The target is cytochrome c: MRILNRRFGLLMVAAFGCVFAGGCKPLPPSKPAALWSPEEARGAQVYQAYCAKCHYPTTTRGMKGPGLQAITKVKAMPSGAPPTDERLTATILRGRGMMPATQLTDDQLQDLLAYLHSL

The starting design is a 68-residue minibinder: MSAEEIVEKLKKFRKENPKPSKRKLFLFIEDEFGGDIDSEVSDDIMEIIMKQPENADKKLEELLKKNQ

Computed backbone of the complex, before any changes:
Amino acid sequence: MRILNRRFGLLMVAAFGCVFAGGCKPLPPSKPAALWSPEEARGAQVYQAYCAKCHYPTTTRGMKGPGLQAITKVKAMPSGAPPTDERLTATILRGRGMMPATQLTDDQLQDLLAYLHSL
Amino acid sequence: MSAEEIVEKLKKFRKENPKPSKRKLFLFIEDEFGGDIDSEVSDDIMEIIMKQPENADKKLEELLKKNQ
Repeated sequence: MRILNRRFGLLMVAAFGCVFAGGCKPLPPSKPAALWSPEEARGAQVYQAYCAKCHYPTTTRGMKGPGLQAITKVKAMPSGAPPTDERLTATILRGRGMMPATQLTDDQLQDLLAYLHSL
Repeated sequence: MSAEEIVEKLKKFRKENPKPSKRKLFLFIEDEFGGDIDSEVSDDIMEIIMKQPENADKKLEELLKKNQ
């Protein structure tokens, strides 16, 4: 009886393992800096000045804030909202929780958004 | 501020600024309505104006009436 129960439990573990293994796709890698447009390169400078203290740009690893790899390509931001340019703009300019509001010019914001799309 | 007042200010802004930058629109909404509407409603207003300008006035009326 105990041998039969171990075999039955092994089958259930294998079934759960297959379900877990079949559902994960890695996020795409960030655009290499060598391929940046001039706009993206300027956006990287804005990012370094205002964002890099709290956010890793090319990984999902957290720091003070979440890592931003593929941030424009995920279904939802941590807020639950889709990562549209309008909602990204609102998050950056308003702040959220421990993320402070950041004042940017129109040009800085445009360049930063282009850079975010490269991550 | 009432939903009608908010809609009228948004219509006036859109008439004066037919192709606003995202920054200009965000700052207008925060300066005029920051204490009167939730951030989700503010973000919805931005999406409507930026993505659906042809139908924005009607959609803004519907949005703000629903969120009274």

The site is mostly helical. It includes the target's acidic D85, E86 and D106, basic R87 and R94, and a less polar patch around T89, A90 and L93. The binder meets it mainly through its second and third helices. Site residues are numbered above 80, which sets them apart from the binder's. All structures and changes in binding here come from computation, not experiment.

Problem: What does R23K/K24L/E30D do to the starting design?

Solution: It is predicted to be strongly deleterious, and the complex cannot be modelled reliably. Originally, R23 lies against the target's L93, T105 and D106 and hydrogen-bonds to the backbone of L104, while E30 forms a salt bridge with R94. K24 only grazes D106. Lysine and aspartate preserve charge but shorten reach, which may matter, though the mutations cannot be judged separately.

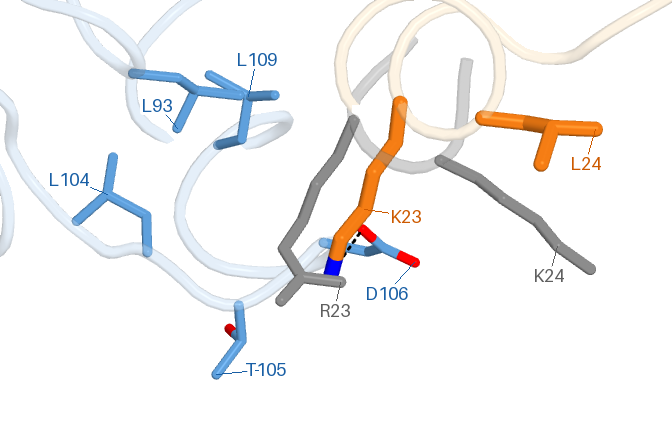
R23K and K24L near the target's L93, L104 and D106, with old side chains gray, new ones orange and target residues blue. In every panel, a dashed line is a polar contact in that particular model; some don't hold up in repeat predictions, and the text doesn't count them.

Problem: How does K22Y fare?

Solution: This mutation is computed to be unfavorable. Tyrosine keeps lysine's contacts with D85, E86 and T89 and adds L113, but the binder's S39 loses touch with R94, and E47 with T84, hydrogen bond included. The bulky ring may nudge the third helix out of place.

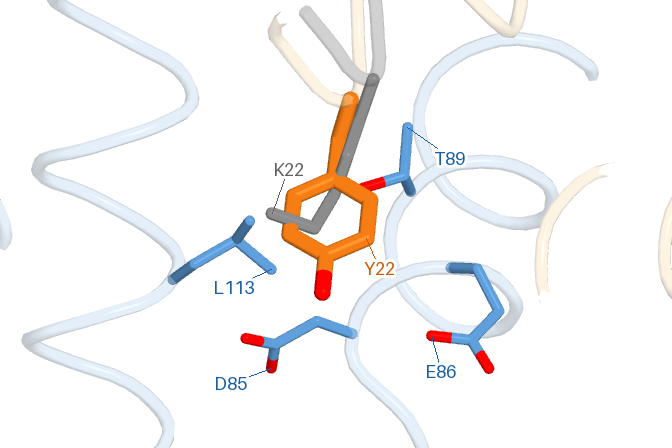
K22Y beside the target's D85, E86, T89 and L113.

Problem: What happens with R23M/F26Y/S42D?

Solution: Binding is predicted to weaken sharply, with no dependable pose. In the current lead, still the starting design, F26 rests against A90, L93 and R94, and S42 hydrogen-bonds to R94. Tyrosine may put a hydroxyl in largely nonpolar surroundings, and methionine cannot make R23's side-chain hydrogen bond. Any of the mutations could contribute.

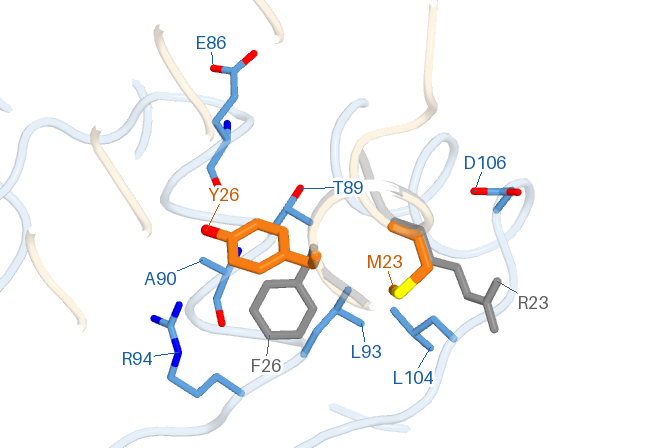
R23M and F26Y laid onto the earlier pose, near the target's A90, L93, R94 and L104.

Problem: What about K24N/F26Y/E47W?

Solution: The combination is computed to be highly unfavorable, and its placement is uncertain. Besides altering the peripheral K24 and the F26 ring, it removes E47, which hydrogen-bonds to T84 and pairs with R87. Tryptophan has no charge to offer that arginine. F26Y is again a suspect, but is not isolated.

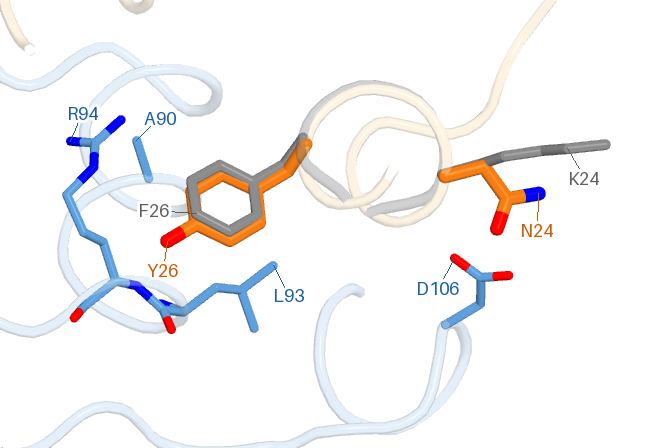
F26Y and K24N laid onto the earlier pose, with the target's A90, L93, R94 and D106.

Problem: How does the design respond to K22E/R23L/K51D?

Solution: A large loss of binding is predicted, with no trustworthy complex. K22 sits by D85 and E86, R23 by D106, and K51, on a loop, forms a salt bridge with E86. Removing these positive charges and adding carboxylates plausibly makes the acidic parts of the site repel the binder.

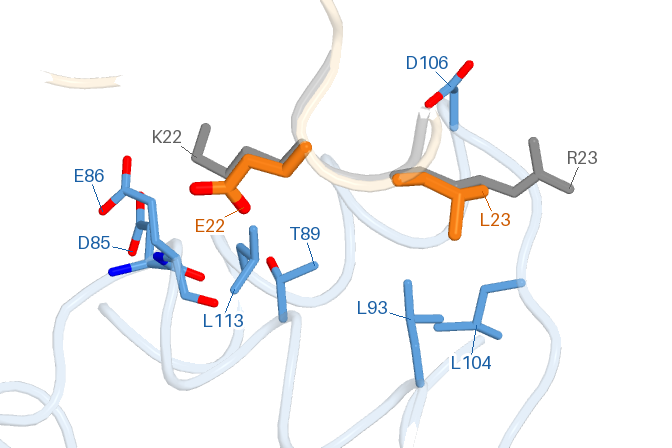
R23L and K22E laid onto the earlier pose, near the target's D85, E86, L93 and D106.

Problem: What is the effect of S42M?

Solution: It is predicted to be beneficial, and this variant becomes the current lead. Methionine gives up serine's hydrogen bond and merely brushes R94. M46 gains contact with T89, while K22 loses T89, R23 loses L93, and K51 loses its salt bridge. These contacts do not explain the gain, but the serine hydrogen bond appears dispensable.

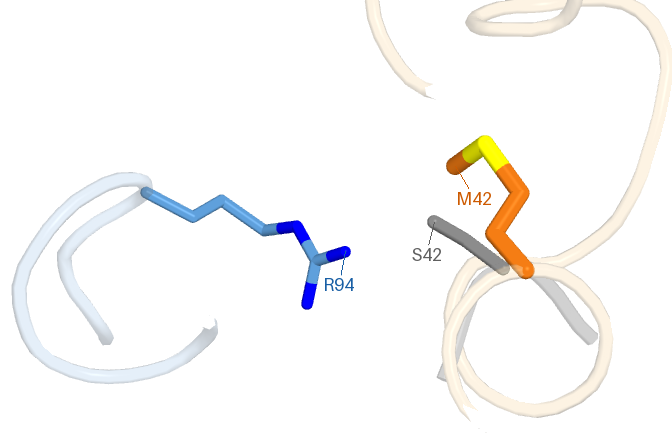
S42M next to the target's R94.

Problem: With M42 in place, what does E47L do?

Solution: The mutation is computed to be strongly unfavorable. Leucine touches T84 and E86 but forfeits the T84 hydrogen bond and the R87 salt bridge, and K51 loses contact with T84. Although E47 sits close to the like-charged E86, its polar partners seem to outweigh that repulsion.

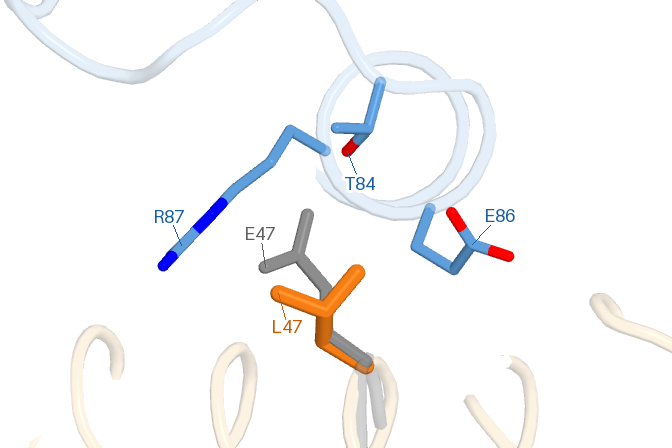
E47L among the target's T84, E86 and R87.

Problem: How does K22Q/M42G/K51P compare with the current lead?

Solution: It is predicted to strengthen binding, and all three mutations are carried forward. Where K22 was touching only D85, Q22 also reaches E86, T89 and L113, and its amide hydrogen-bonds to E86. F26 picks up T89, while M46 loses T89 and E47 nestles less closely against T84. G42 has no lasting target contact, nor does P51, whose predecessor lay against T84 and E86. Glutamine's fit is an appealing explanation, but the credit belongs to the set.

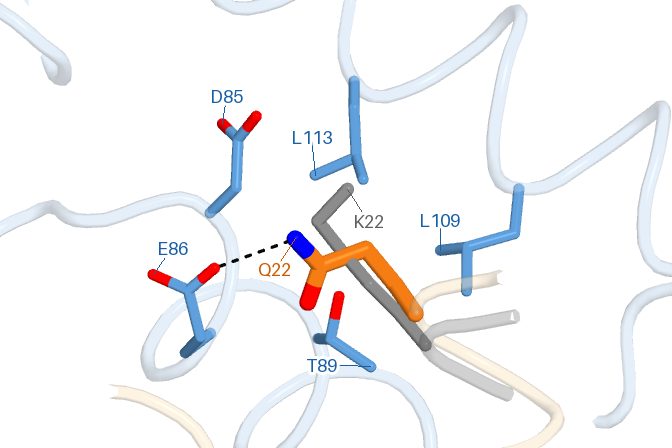
K22Q with the target's D85, E86, T89 and L113.

Problem: What comes of R23G/E30D/D43E?

Solution: These mutations are predicted to be severely deleterious, leaving the pose unresolved. Glycine removes the whole R23 side chain and may loosen the helix. D43 bridges both R87 and R94, and E30 pairs with R94, so changing the lengths of these acids could misalign the network even with its charge intact.

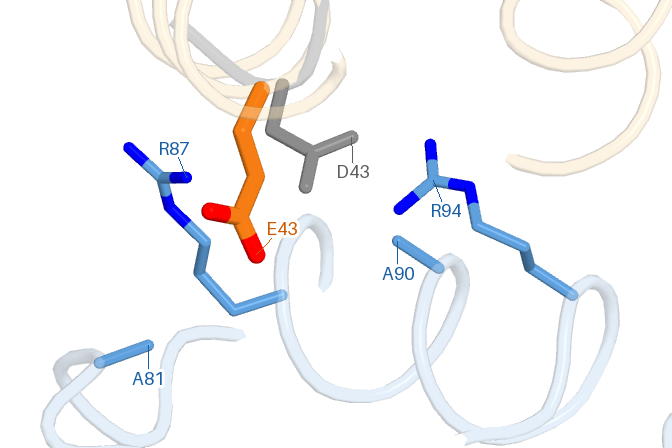
D43E laid onto the earlier pose, near the target's R87, A90 and R94.

Problem: What does L64M do, on the binder's fourth helix?

Solution: It is computed to be very unfavorable, and no convincing complex emerges. L64 has no persistent contact with the target, so the interface offers no explanation. An effect on the binder's own fold is possible.

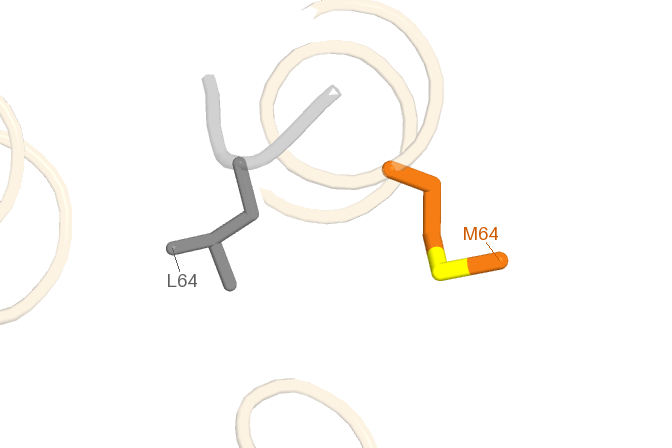
L64M laid onto the earlier pose, with no target residue close enough to draw.

Problem: How does E30K/E40H/D43N fare?

Solution: Predicted binding is far weaker. K30 no longer engages R94, and N43 still touches R87 but loses the salt bridges to both arginines. Position 40 skims R87 before and after. The likely cost is stripping negative charge from a surface that faces positive side chains.

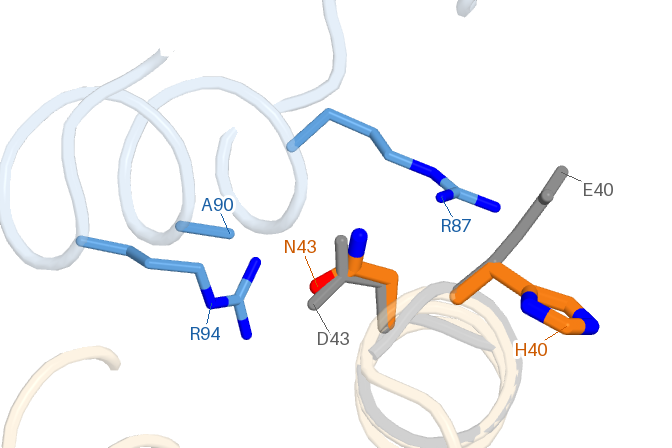
D43N and E40H near the target's R87, A90 and R94.

Problem: What happens with F26D?

Solution: This mutation is predicted to be highly deleterious, and the binder finds no reliable placement. In the current lead, the F26 ring covers T89, A90, L93 and R94. Aspartate is small and charged, so it probably leaves this patch unfilled and is costly to bury, even with an arginine nearby.

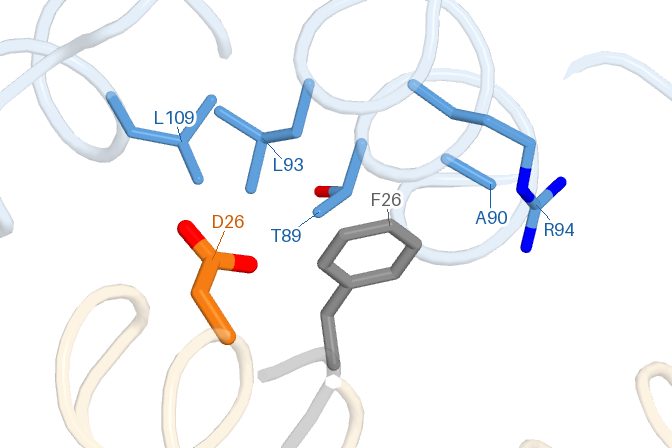
F26D laid onto the earlier pose, against the target's T89, A90, L93 and R94.

Problem: M46 lies against the target's E86, so what does M46K do?

Solution: It is computed to be strongly unfavorable, with an uncertain pose. Lysine could in principle pair with E86, but methionine may be serving as nonpolar packing between the helices, where a charge would be poorly accommodated.

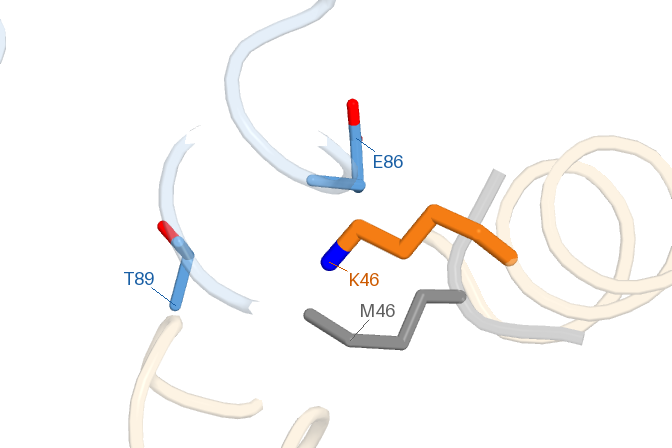
M46K beside the target's E86 and T89.

Problem: What is the result of F26A/E40Y/M46F?

Solution: Binding is predicted to weaken greatly, and the complex is poorly defined. Alanine removes the ring over A90 and L93, phenylalanine puts a rigid group where M46 meets E86, and tyrosine replaces an acid at the fringe of R87. The lost ring is a likely contributor, though the effects are entangled.

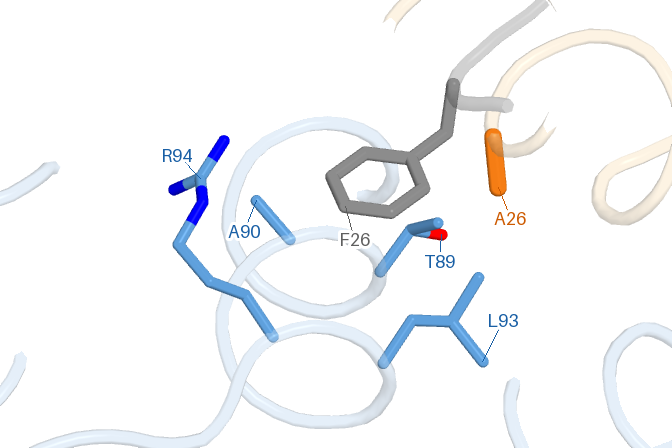
F26A laid onto the earlier pose, with the target's T89, A90, L93 and R94.

Problem: What does D43Y do?

Solution: It is predicted to be strongly deleterious. The binder shifts to a different pose, where Y43 hydrogen-bonds to the backbone of the target's K64 and touches the target's M98. The salt bridges to R87 and R94 are gone, suggesting that D43 helps hold the original orientation.

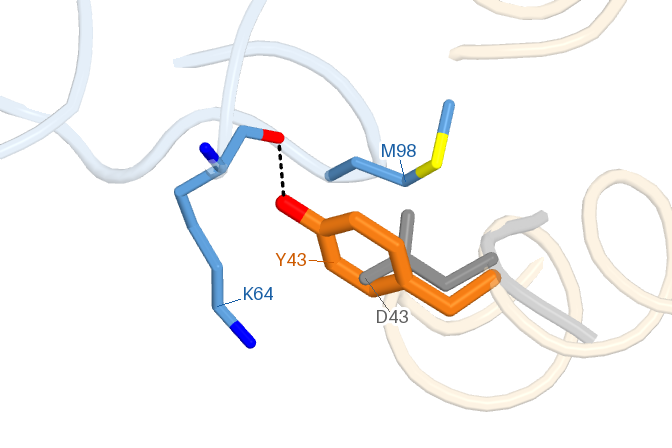
D43Y with the old binder laid onto the new pose, near the target's K64 and M98.

Problem: How does Q22K/E30Y/E40L fare?

Solution: The set is computed to be markedly unfavorable, with no credible pose. It replaces the glutamine that hydrogen-bonds to E86, removes E30's salt bridge with R94, and neutralizes position 40 near R87. Since earlier leads accommodate K22, the lost acids are the likelier cause.

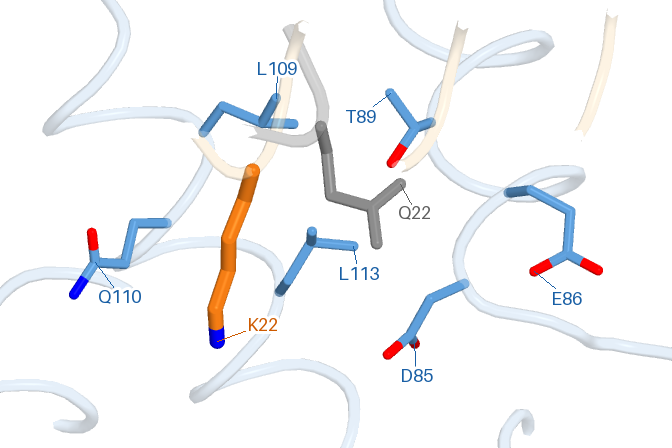
Q22K near the target's D85, E86, T89 and L113.

The best design is the lead from round 8, carrying K22Q/S42G/K51P relative to the start: MSAEEIVEKLKKFRKENPKPSQRKLFLFIEDEFGGDIDSEVGDDIMEIIMPQPENADKKLEELLKKNQ

Its interface is modelled with confidence, and it is predicted to bind far better than the starting design.

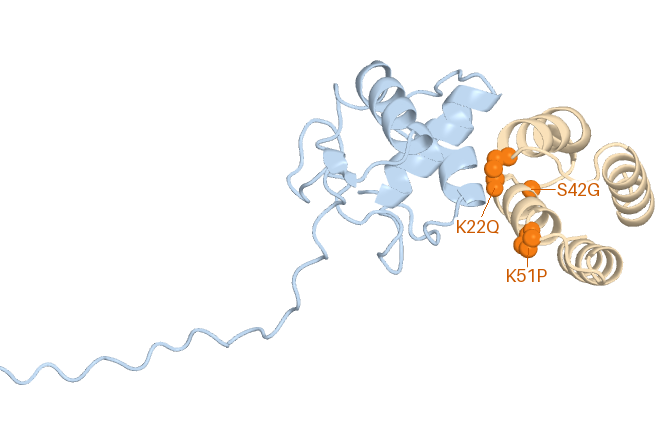
The final complex, with the target pale blue, the binder pale orange and side chains that differ from the start as orange spheres.

The predictions favor a nonpolar center bordered by well-matched polar groups. Phenylalanine at binder position 26 covers the target's T89, A90 and L93, while methionines at 46 and 50 lie against E86. Acids at 30, 43, 44 and 47 meet the target's R87 and R94, with E47 also hydrogen-bonding to T84. At the other edge, S21 hydrogen-bonds to D106 and R23 to the L104 backbone, although R23 is only ever changed alongside other residues. Glutamine appears to suit position 22, and neither 42 nor 51 needs a target contact.

The predictions argue against charge at 26 or 46, tyrosine at 22, and giving up the acids that face the arginines, particularly D43 and E47. They also favor keeping the binder's L64, even though it lies outside the interface.